Reading the interface between a minibinder and an EfeO-type cupredoxin-like domain

The starting design is an 87-residue helical minibinder that lays its third helix against a bacterial EfeO-type cupredoxin-like domain-containing protein.

Target: MLLWGIAVTGIALLGLSSRAQAAEERVVYLAAIEPKGGVTVDKEPYPTAELPQGGGYVKKRPDAASGRWEVSVYQFSPATVVVKQGERVTLEIVGINGAKHSVHVDKYSPDHVLVKRGEIARIQFTADTPGLFKIHCKEHEPSMEGHLVVLPR

Starting design: SEKNKEAIEKMKALAEELKKDFKEELEKDPEKAQDPELLENYVDDFDTEIHMLNIKDEKTYQELMKLKKELREELKKIREEAKKEAQ

Co-folded model of the target and the binder:
């Protein structure tokens, strides 16, 4: 009876001790993308609605010969990153579309990190403050706006 | 008109930056001078930036399209020089 109780307590203590000795690591992959779509005016009329002010929203006029118009939007994929307070976070950001992106995260990465097409950049921090923090692309905001959510423990 | 003038100056600066970046990319990997899509990716980036400006003034839009045409020709010259150096 006592041996079984000690074994259960021992497992719990080892689990707690292991957790207390190492920060939890979290790697999150993000893509910097510009999904594009196009259609000809004979299939769908060119939209006349005004775009939001600022960068990242793209609407290209119909081509004179083909009538093809195009839309796109710069974005992070995924746009929302959720981590737990105390985790050591690495954002691995791959540039898929756009020549470059100057990326920063409110609070945790105020300096910009450059993400070039075809390359991977990394933003590393310890998520010690709970809250909601924006992930910015200087070139393409407001469309290219992500969010880091740090859940309290 | 002042927003239009600022848009033109912004795009002129971007054209210079894109030419520099294109030249540097070809210096890092000379074989890319043989890839016709690389040049077109740079021109598409410029064209995308023009359209993000959402310019309503037709004269300004046509001036920006002229800058795009000029950029394409300048990138072709850079690519031609890179091809000569690779031979």
């Amino acid at each position: 009876m006592l041996l079984w109780g000690i074994a259960v307590t021992g497992i719990a203590l080892l689990g707690l001790s292991s957790r207390a000795q190492a920060a939890e690591e979290r790697v999150v992959y993000l893509a910097a993308i510009e999904p594009k779509g196009g259609v000809t005016v004979d299939k769908e009329p060119y939209p006349t609605a005004e775009l939001p002010q600022g960068g990242g929203y793209v609407k290209k006029r119909p081509d004179a010969a083909s009538g093809r118009w195009e839309v796109s939007v710069y974005q992070f994929s995924p746009a929302t990153v959720v981590v737990k307070q105390g985790e050591r976070v690495t954002l691995e950001i791959v540039g898929i579309n756009g020549a470059k992106h100057s990326v920063h995260v409110d609070k945790y990465s105020p300096d910009h990190v450059l993400v070039k097409r075809g390359e991977i950049a990394r933003i590393q921090f310890t998520a010690d403050t709970p809250g909601l923090f924006k992930i910015h692309c200087k070139e393409h905001e407001p469309s290219m706006e992500g969010h880091l959510v740090v859940l309290p423990r | 008109s002042e927003k239009n003038k600022e848009a033109i100056e912004k795009m002129k600066a971007l054209a210079e930056e894109l030419k520099k970046d294109f030249k540097e990319e070809l210096e890092k990997d000379p074989e890319k001078a043989q890839d016709p899509e690389l040049l077109e990716n740079y021109v598409d980036d410029f064209d995308t930036e023009i359209h993000m400006l959402n310019i309503k003034d037709e004269k300004t839009y046509q001036e920006l399209m002229k800058l795009k045409k000029e950029l394409r020709e300048e990138l072709k010259k850079i690519r031609e020089e890179a091809k000569k150096e690779a031979q």

Helix 3 sets Thr48 and Met52 against the target's Val58, while acidic binder residues pair with the target's Lys36, Lys60 and Arg117. Helix 1 reaches target Lys100, and helix 4 meets target Arg61. All structures and binding outcomes here are predictions, with no measurements behind them. Substitutions are always in the binder, and each design is compared with the template, meaning the best design so far.

The first design is Thr48Val/His51Asp/Tyr61Trp. The original residues rest against target Val58 and Tyr74, Lys60, and Arg61, respectively. Judged against the template, the set confers greatly diminished predicted binding. No reliable pose emerges, and the three substitutions cannot be blamed separately.

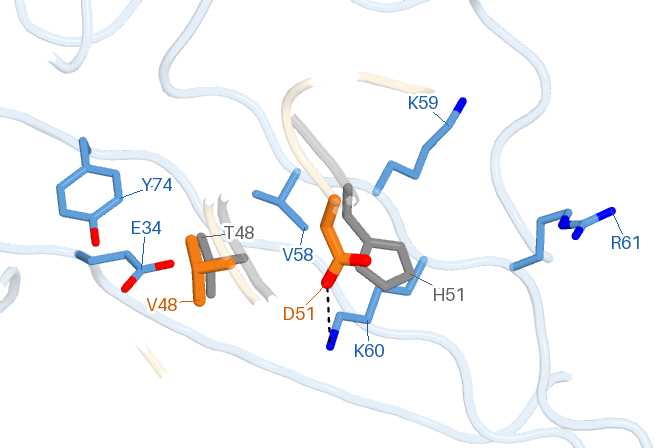
Thr48Val and His51Asp near target Val58, Lys60 and Tyr74, with old side chains gray, new ones orange and target residues blue. Dashes in these pictures mark polar contacts in a single prediction; the text goes by what most predictions agree on, which may be fewer bonds.

Thr48Glu/Arg79Met changes the same threonine and a helix 4 arginine with no lasting target contact. The pair appears inconsequential for predicted binding. Glu48 forms a salt bridge to target Lys36 and a hydrogen bond to Tyr74, but sits near the like-charged Glu34, and binder Glu17 loses its salt bridge. Gains and losses may cancel.

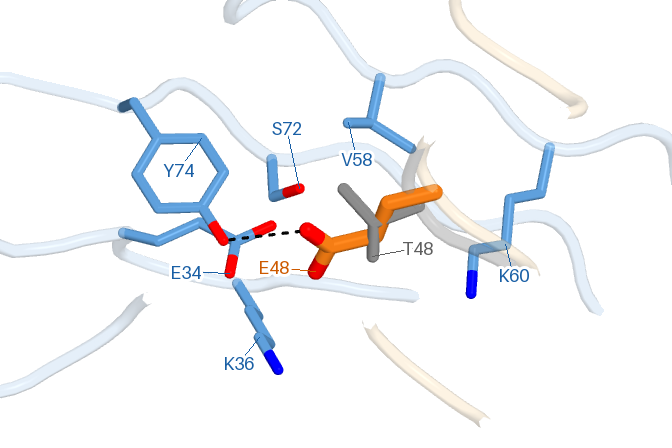
Thr48Glu among target Glu34, Lys36, Val58 and Tyr74.

Leu39Gln/Met65Gln replaces hydrophobic residues in helices 3 and 4, neither engaging the target. This variant performs on par with the template in the prediction. The glutamines stay out of the interface too, which probably explains it.

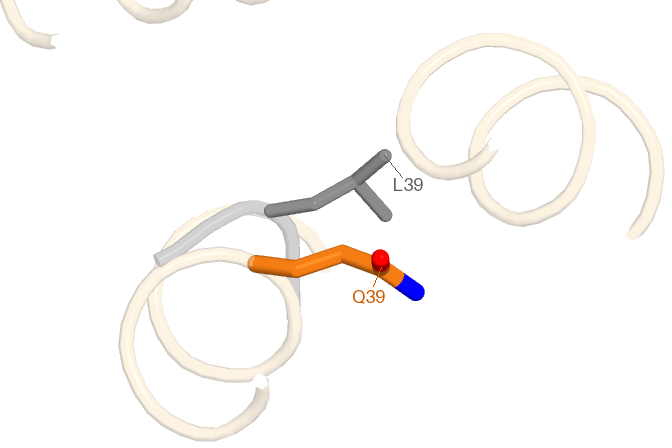
Leu39Gln, with no target residue close enough to draw.

Glu17Phe/Asp45Leu/Glu58Trp removes acids paired with target Lys100, Arg117 and Arg61, respectively; Asp45 also hydrogen-bonds to the backbone of target Ala99. Predicted affinity goes sharply down. The binder finds no dependable placement, plausibly because hydrophobic side chains cannot replace those charge pairs.

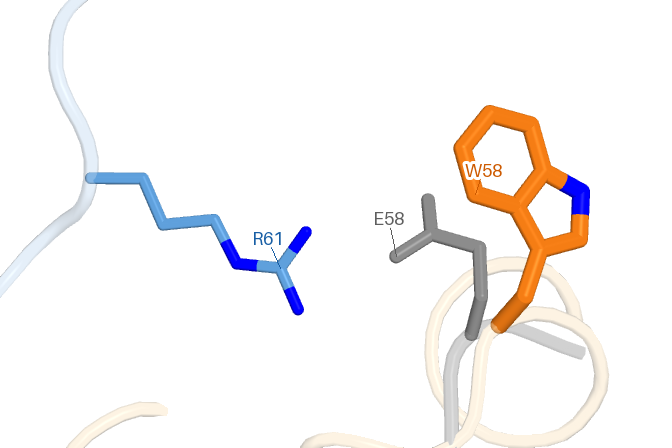
Glu58Trp beside target Arg61, overlaid on the template's pose.

In Met52Tyr/Tyr61Ser, the methionine lies against target Gly55, Gly56, Val58 and His140, and the tyrosine against Arg61. Here the variant is expected to bind much worse. Its pose is uncertain. A rigid ring may fit poorly where flexible methionine lay, and serine offers little packing surface.

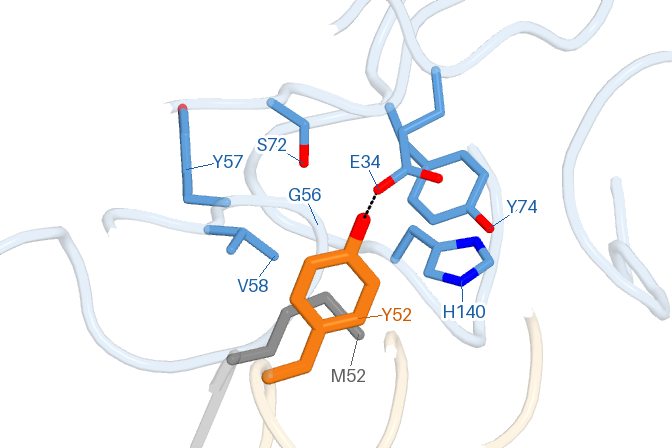
Met52Tyr near target Gly56, Val58 and His140.

Glu17Lys/Asp47Gly alters the salt-bridge partners of target Lys100 and Lys60. Relative to the template, it confers far weaker modelled binding. No convincing complex forms. Lys17 would face a like charge, while glycine removes an acid and may loosen helix 3.

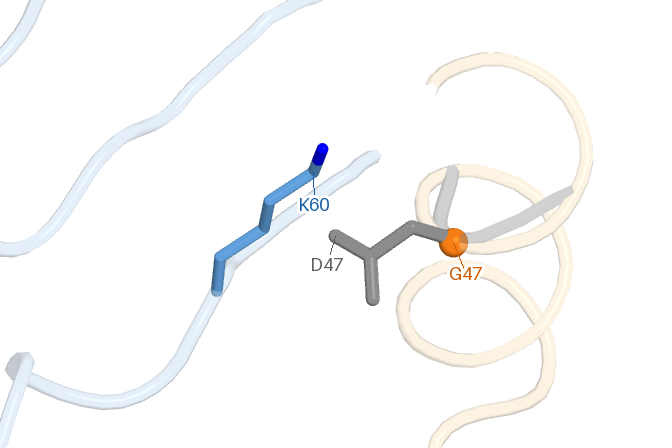
Asp47Gly beside target Lys60, overlaid on the template's pose.

Asp45Ala/Glu58Lys revisits the acid that holds target Ala99 and Arg117, and the one paired with Arg61. The combination appears detrimental to predicted binding. The pose is again unresolved; alanine cannot make the aspartate's polar contacts, and lysine probably repels Arg61.

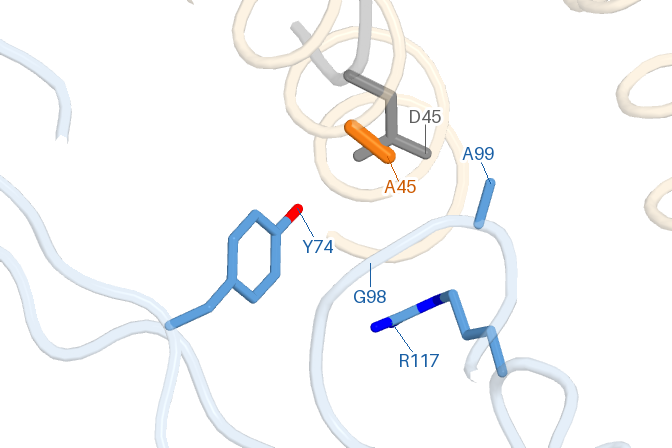
Asp45Ala near target Gly98, Ala99 and Arg117.

Next is Leu18Tyr/Asn41Ala/Asn54Gln. Leu18 has no stable target contact, Asn41 grazes target Arg117, and Asn54, in the loop after helix 3, hydrogen-bonds to target Glu50. The variant is predicted to outperform the template and takes its place. Gln54 packs against target Leu51 and hydrogen-bonds to the backbone of Leu51 and Pro52, while binder Asp21 gains a salt bridge to Lys100. Glutamine's longer reach may help, though it is not tested alone.

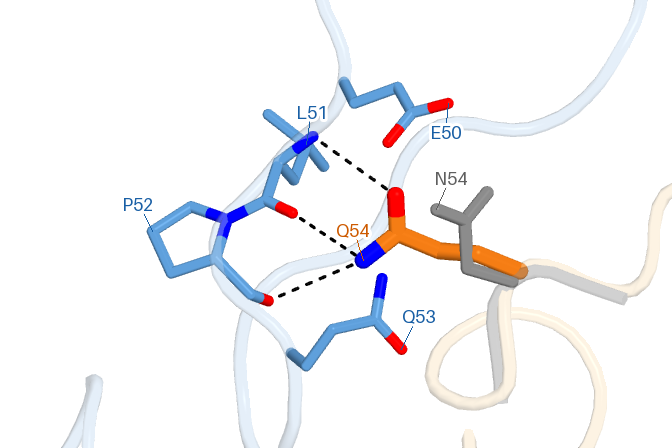
Asn54Gln alongside target Glu50, Leu51 and Pro52.

Phe22Tyr/Thr48Ser changes a helix 1 residue that makes no regular contact and the threonine, which now hydrogen-bonds to target Glu34 and touches Tyr74. Computed affinity goes up, making this the template. Ser48 keeps the hydrogen bond and packs against Val58, and binder Tyr18 now meets target Ala99. Tyr22 stays clear of the target, so either substitution may act by subtly reseating the helices.

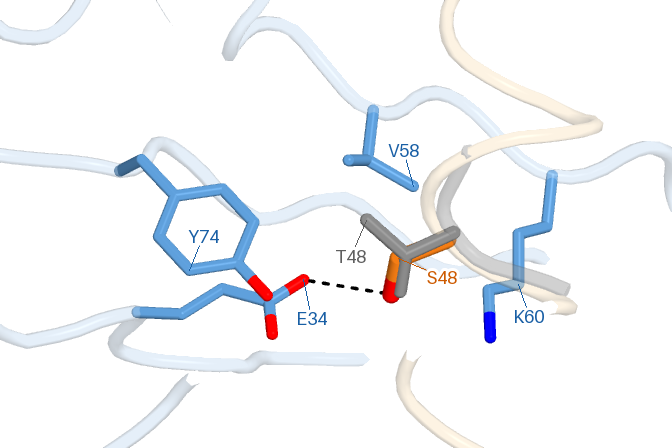
Thr48Ser near target Glu34, Val58 and Tyr74.

Ala41Lys/His51Arg puts positive charges where alanine brushes target Arg117 and histidine rests on Lys60. This one is expected to bind far worse. Lys41 packs against Arg117, and Arg51 against Val58 and Lys60. Contact increases, but it brings like charges together, the likely cost.

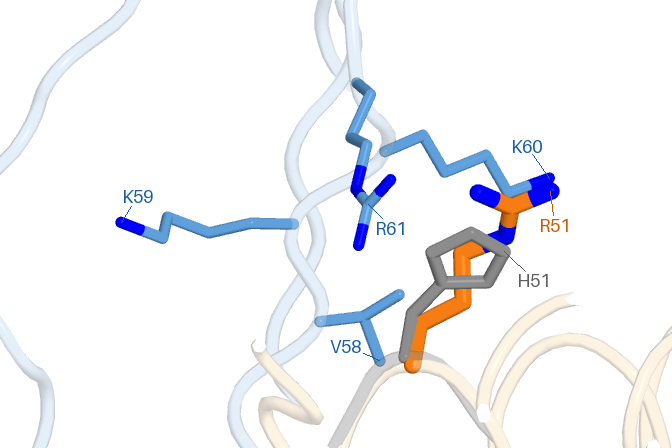
His51Arg near target Val58, Lys60 and Arg61.

Ser48Thr/Met52Glu changes the serine touching target Glu34 and Val58, and the methionine spanning Gly55, Gly56, Val58, Tyr74 and His140. Against the template, it confers diminished predicted binding. Thr48 keeps only the Glu34 bond. Glu52 hydrogen-bonds to the Gly56 backbone but loses Tyr74 and His140, suggesting that a charge poorly replaces methionine's broad packing.

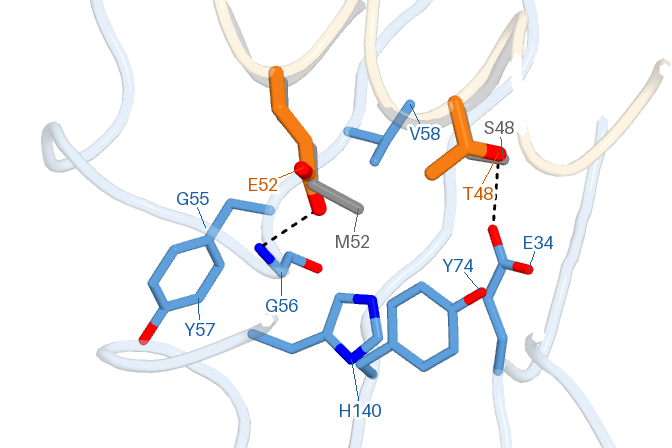
Met52Glu and Ser48Thr near target Glu34, Gly56, Val58 and His140.

Glu17Asp/Lys28Phe/Gln54Phe alters a partner of target Lys100, a lysine outside the interface, and the glutamine bonded to target Leu51 and Pro52. The set appears strongly detrimental to modelled binding. No trustworthy pose results. Aspartate may fall short of Lys100, and phenylalanine cannot reproduce glutamine's hydrogen bonds.

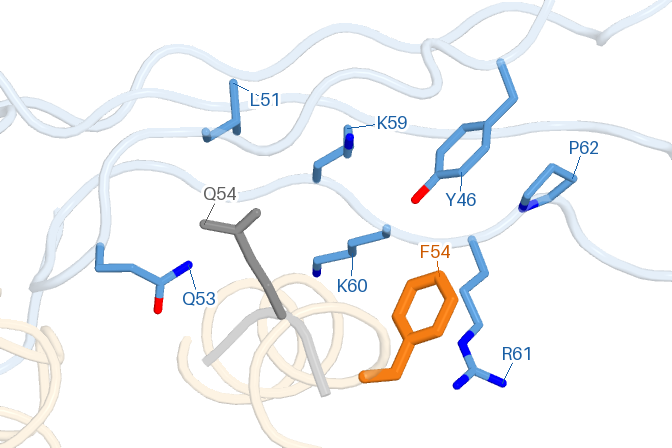
Gln54Phe near target Leu51 and Gln53, overlaid on the template's pose.

Ala33Leu/Glu74Asp changes positions in helices 2 and 4 that have no persistent target contact. The variant performs about as well as the template in the prediction. Neither new side chain engages the target, so little change is unsurprising.

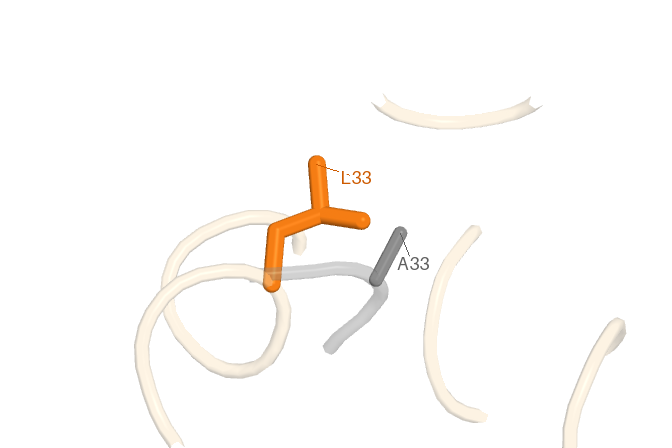
Ala33Leu, with no target residue within drawing range.

Asp21Arg/Glu49Val replaces an acid paired with target Lys100 and another hydrogen-bonded to target His140. Predicted affinity drops steeply. The complex cannot be placed with confidence. Arginine could repel Lys100, and valine gives up the bond to His140.

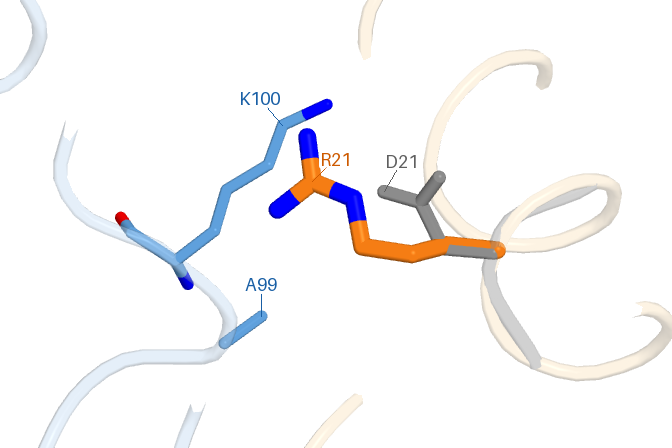
Asp21Arg near target Ala99 and Lys100, overlaid on the template's pose.

In Asp47Asn/Ile55Met, the aspartate pairs with target Lys60, and the loop isoleucine's backbone hydrogen-bonds to Arg61. The variant is expected to bind worse. Asn47 only skims Lys60, and Met55 loses touch with the target. Since asparagine keeps aspartate's shape, the missing charge is a reasonable suspect.

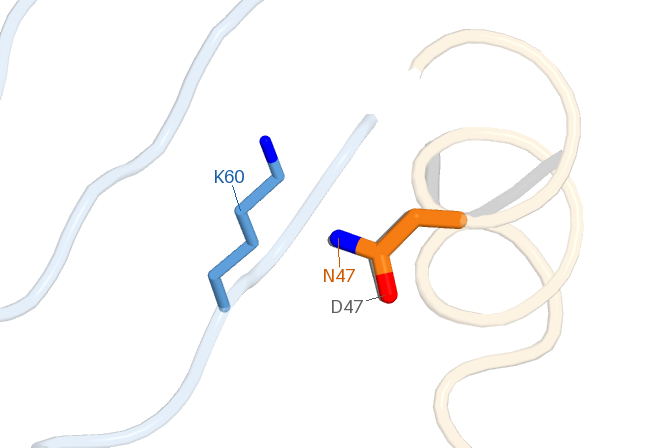
Asp47Asn beside target Lys60.

Glu58Ile/Tyr61Leu changes the helix 4 residues that hold target Arg61 by salt bridge and by packing. Compared with the template, it confers weaker predicted binding. Neither replacement maintains contact, and binder Gln54 loses its bond to target Leu51. The arginine seems better served by an acid and an aromatic ring than by aliphatic side chains.

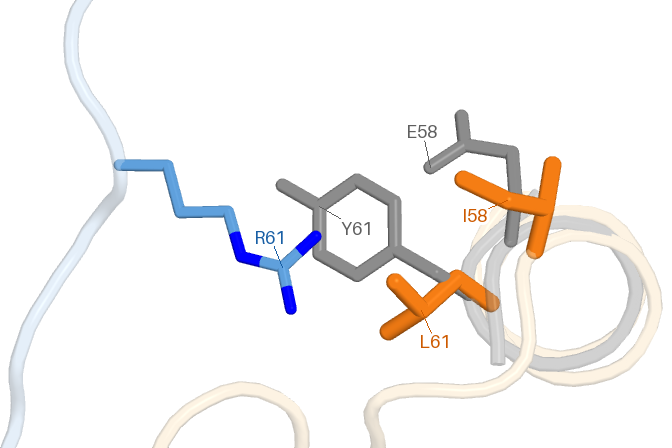
Glu58Ile and Tyr61Leu around target Arg61.

Ser48Asn/Ile55Glu replaces the serine at target Glu34 and Val58 and the isoleucine whose backbone meets Arg61. The pair appears neutral for computed binding. Asn48 keeps serine's contacts and adds hydrogen bonds to target Lys60 and Tyr74. However, Glu55 hardly reaches Arg61, and binder Gln54 loses its bond to Pro52, perhaps offsetting the gain.

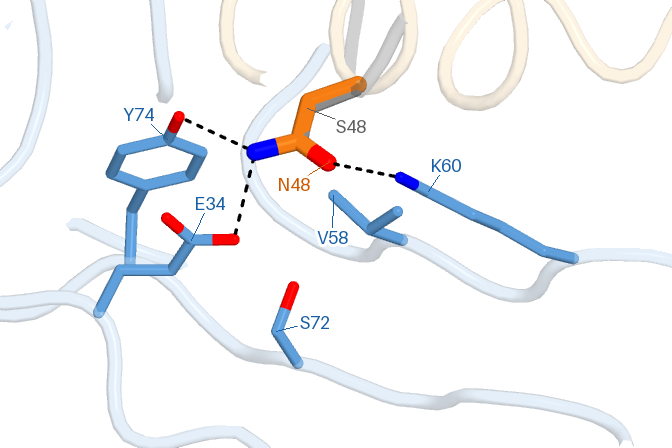
Ser48Asn among target Glu34, Val58, Lys60 and Tyr74.

Asp21Ile/Glu81Gln changes an acid paired with target Lys100 and a helix 4 residue outside the interface. The variant is predicted to perform better than the template and is carried forward. Ile21 packs against Lys100, presumably along its hydrocarbon stem, while binder Glu17 still pairs with the charge. Binder Glu24 and Lys28 gain salt bridges to target Lys116 and Glu119, so closer engagement of helix 1 may outweigh the lost pair.

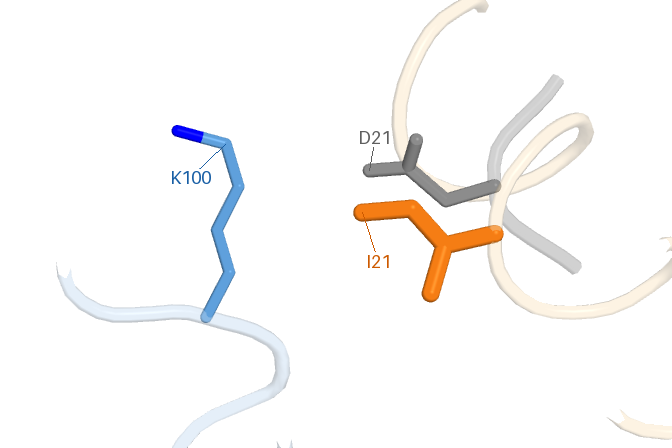
Asp21Ile beside target Lys100.

That design is the best overall, with a confidently modelled interface and far better predicted binding than the start. It carries Leu18Tyr/Asp21Ile/Phe22Tyr/Asn41Ala/Thr48Ser/Asn54Gln/Glu81Gln.

Final design: SEKNKEAIEKMKALAEEYKKIYKEELEKDPEKAQDPELLEAYVDDFDSEIHMLQIKDEKTYQELMKLKKELREELKKIREQAKKEAQ

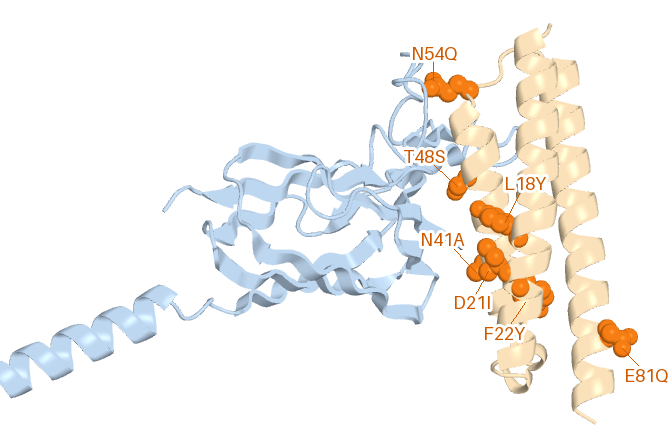
The final complex, with the target pale blue, the binder pale orange and side chains that differ from the start as orange spheres.

Because substitutions came in groups, single-position preferences are inferences. The predictions favor binder acids at 17, 45, 47 and 58, facing the target's Lys100, Arg117, Lys60 and Arg61. They also favor Met52 across the patch around target Val58, Glu49 at His140, His51 at Lys60, Gln54 along the Leu51 and Pro52 backbone, and Tyr61 against Arg61. Binder position 48 accepts several polar side chains, with serine in the best design. On helix 1, Tyr18 and Ile21 supply packing at target Ala99 and Lys100, while Glu24 and Lys28 add charge pairs.

The predictions disfavor new positive charges facing the target's lysines and arginines, a ring or an acid at binder position 52, and hydrophobic replacements that leave a target charge or backbone group without a polar partner.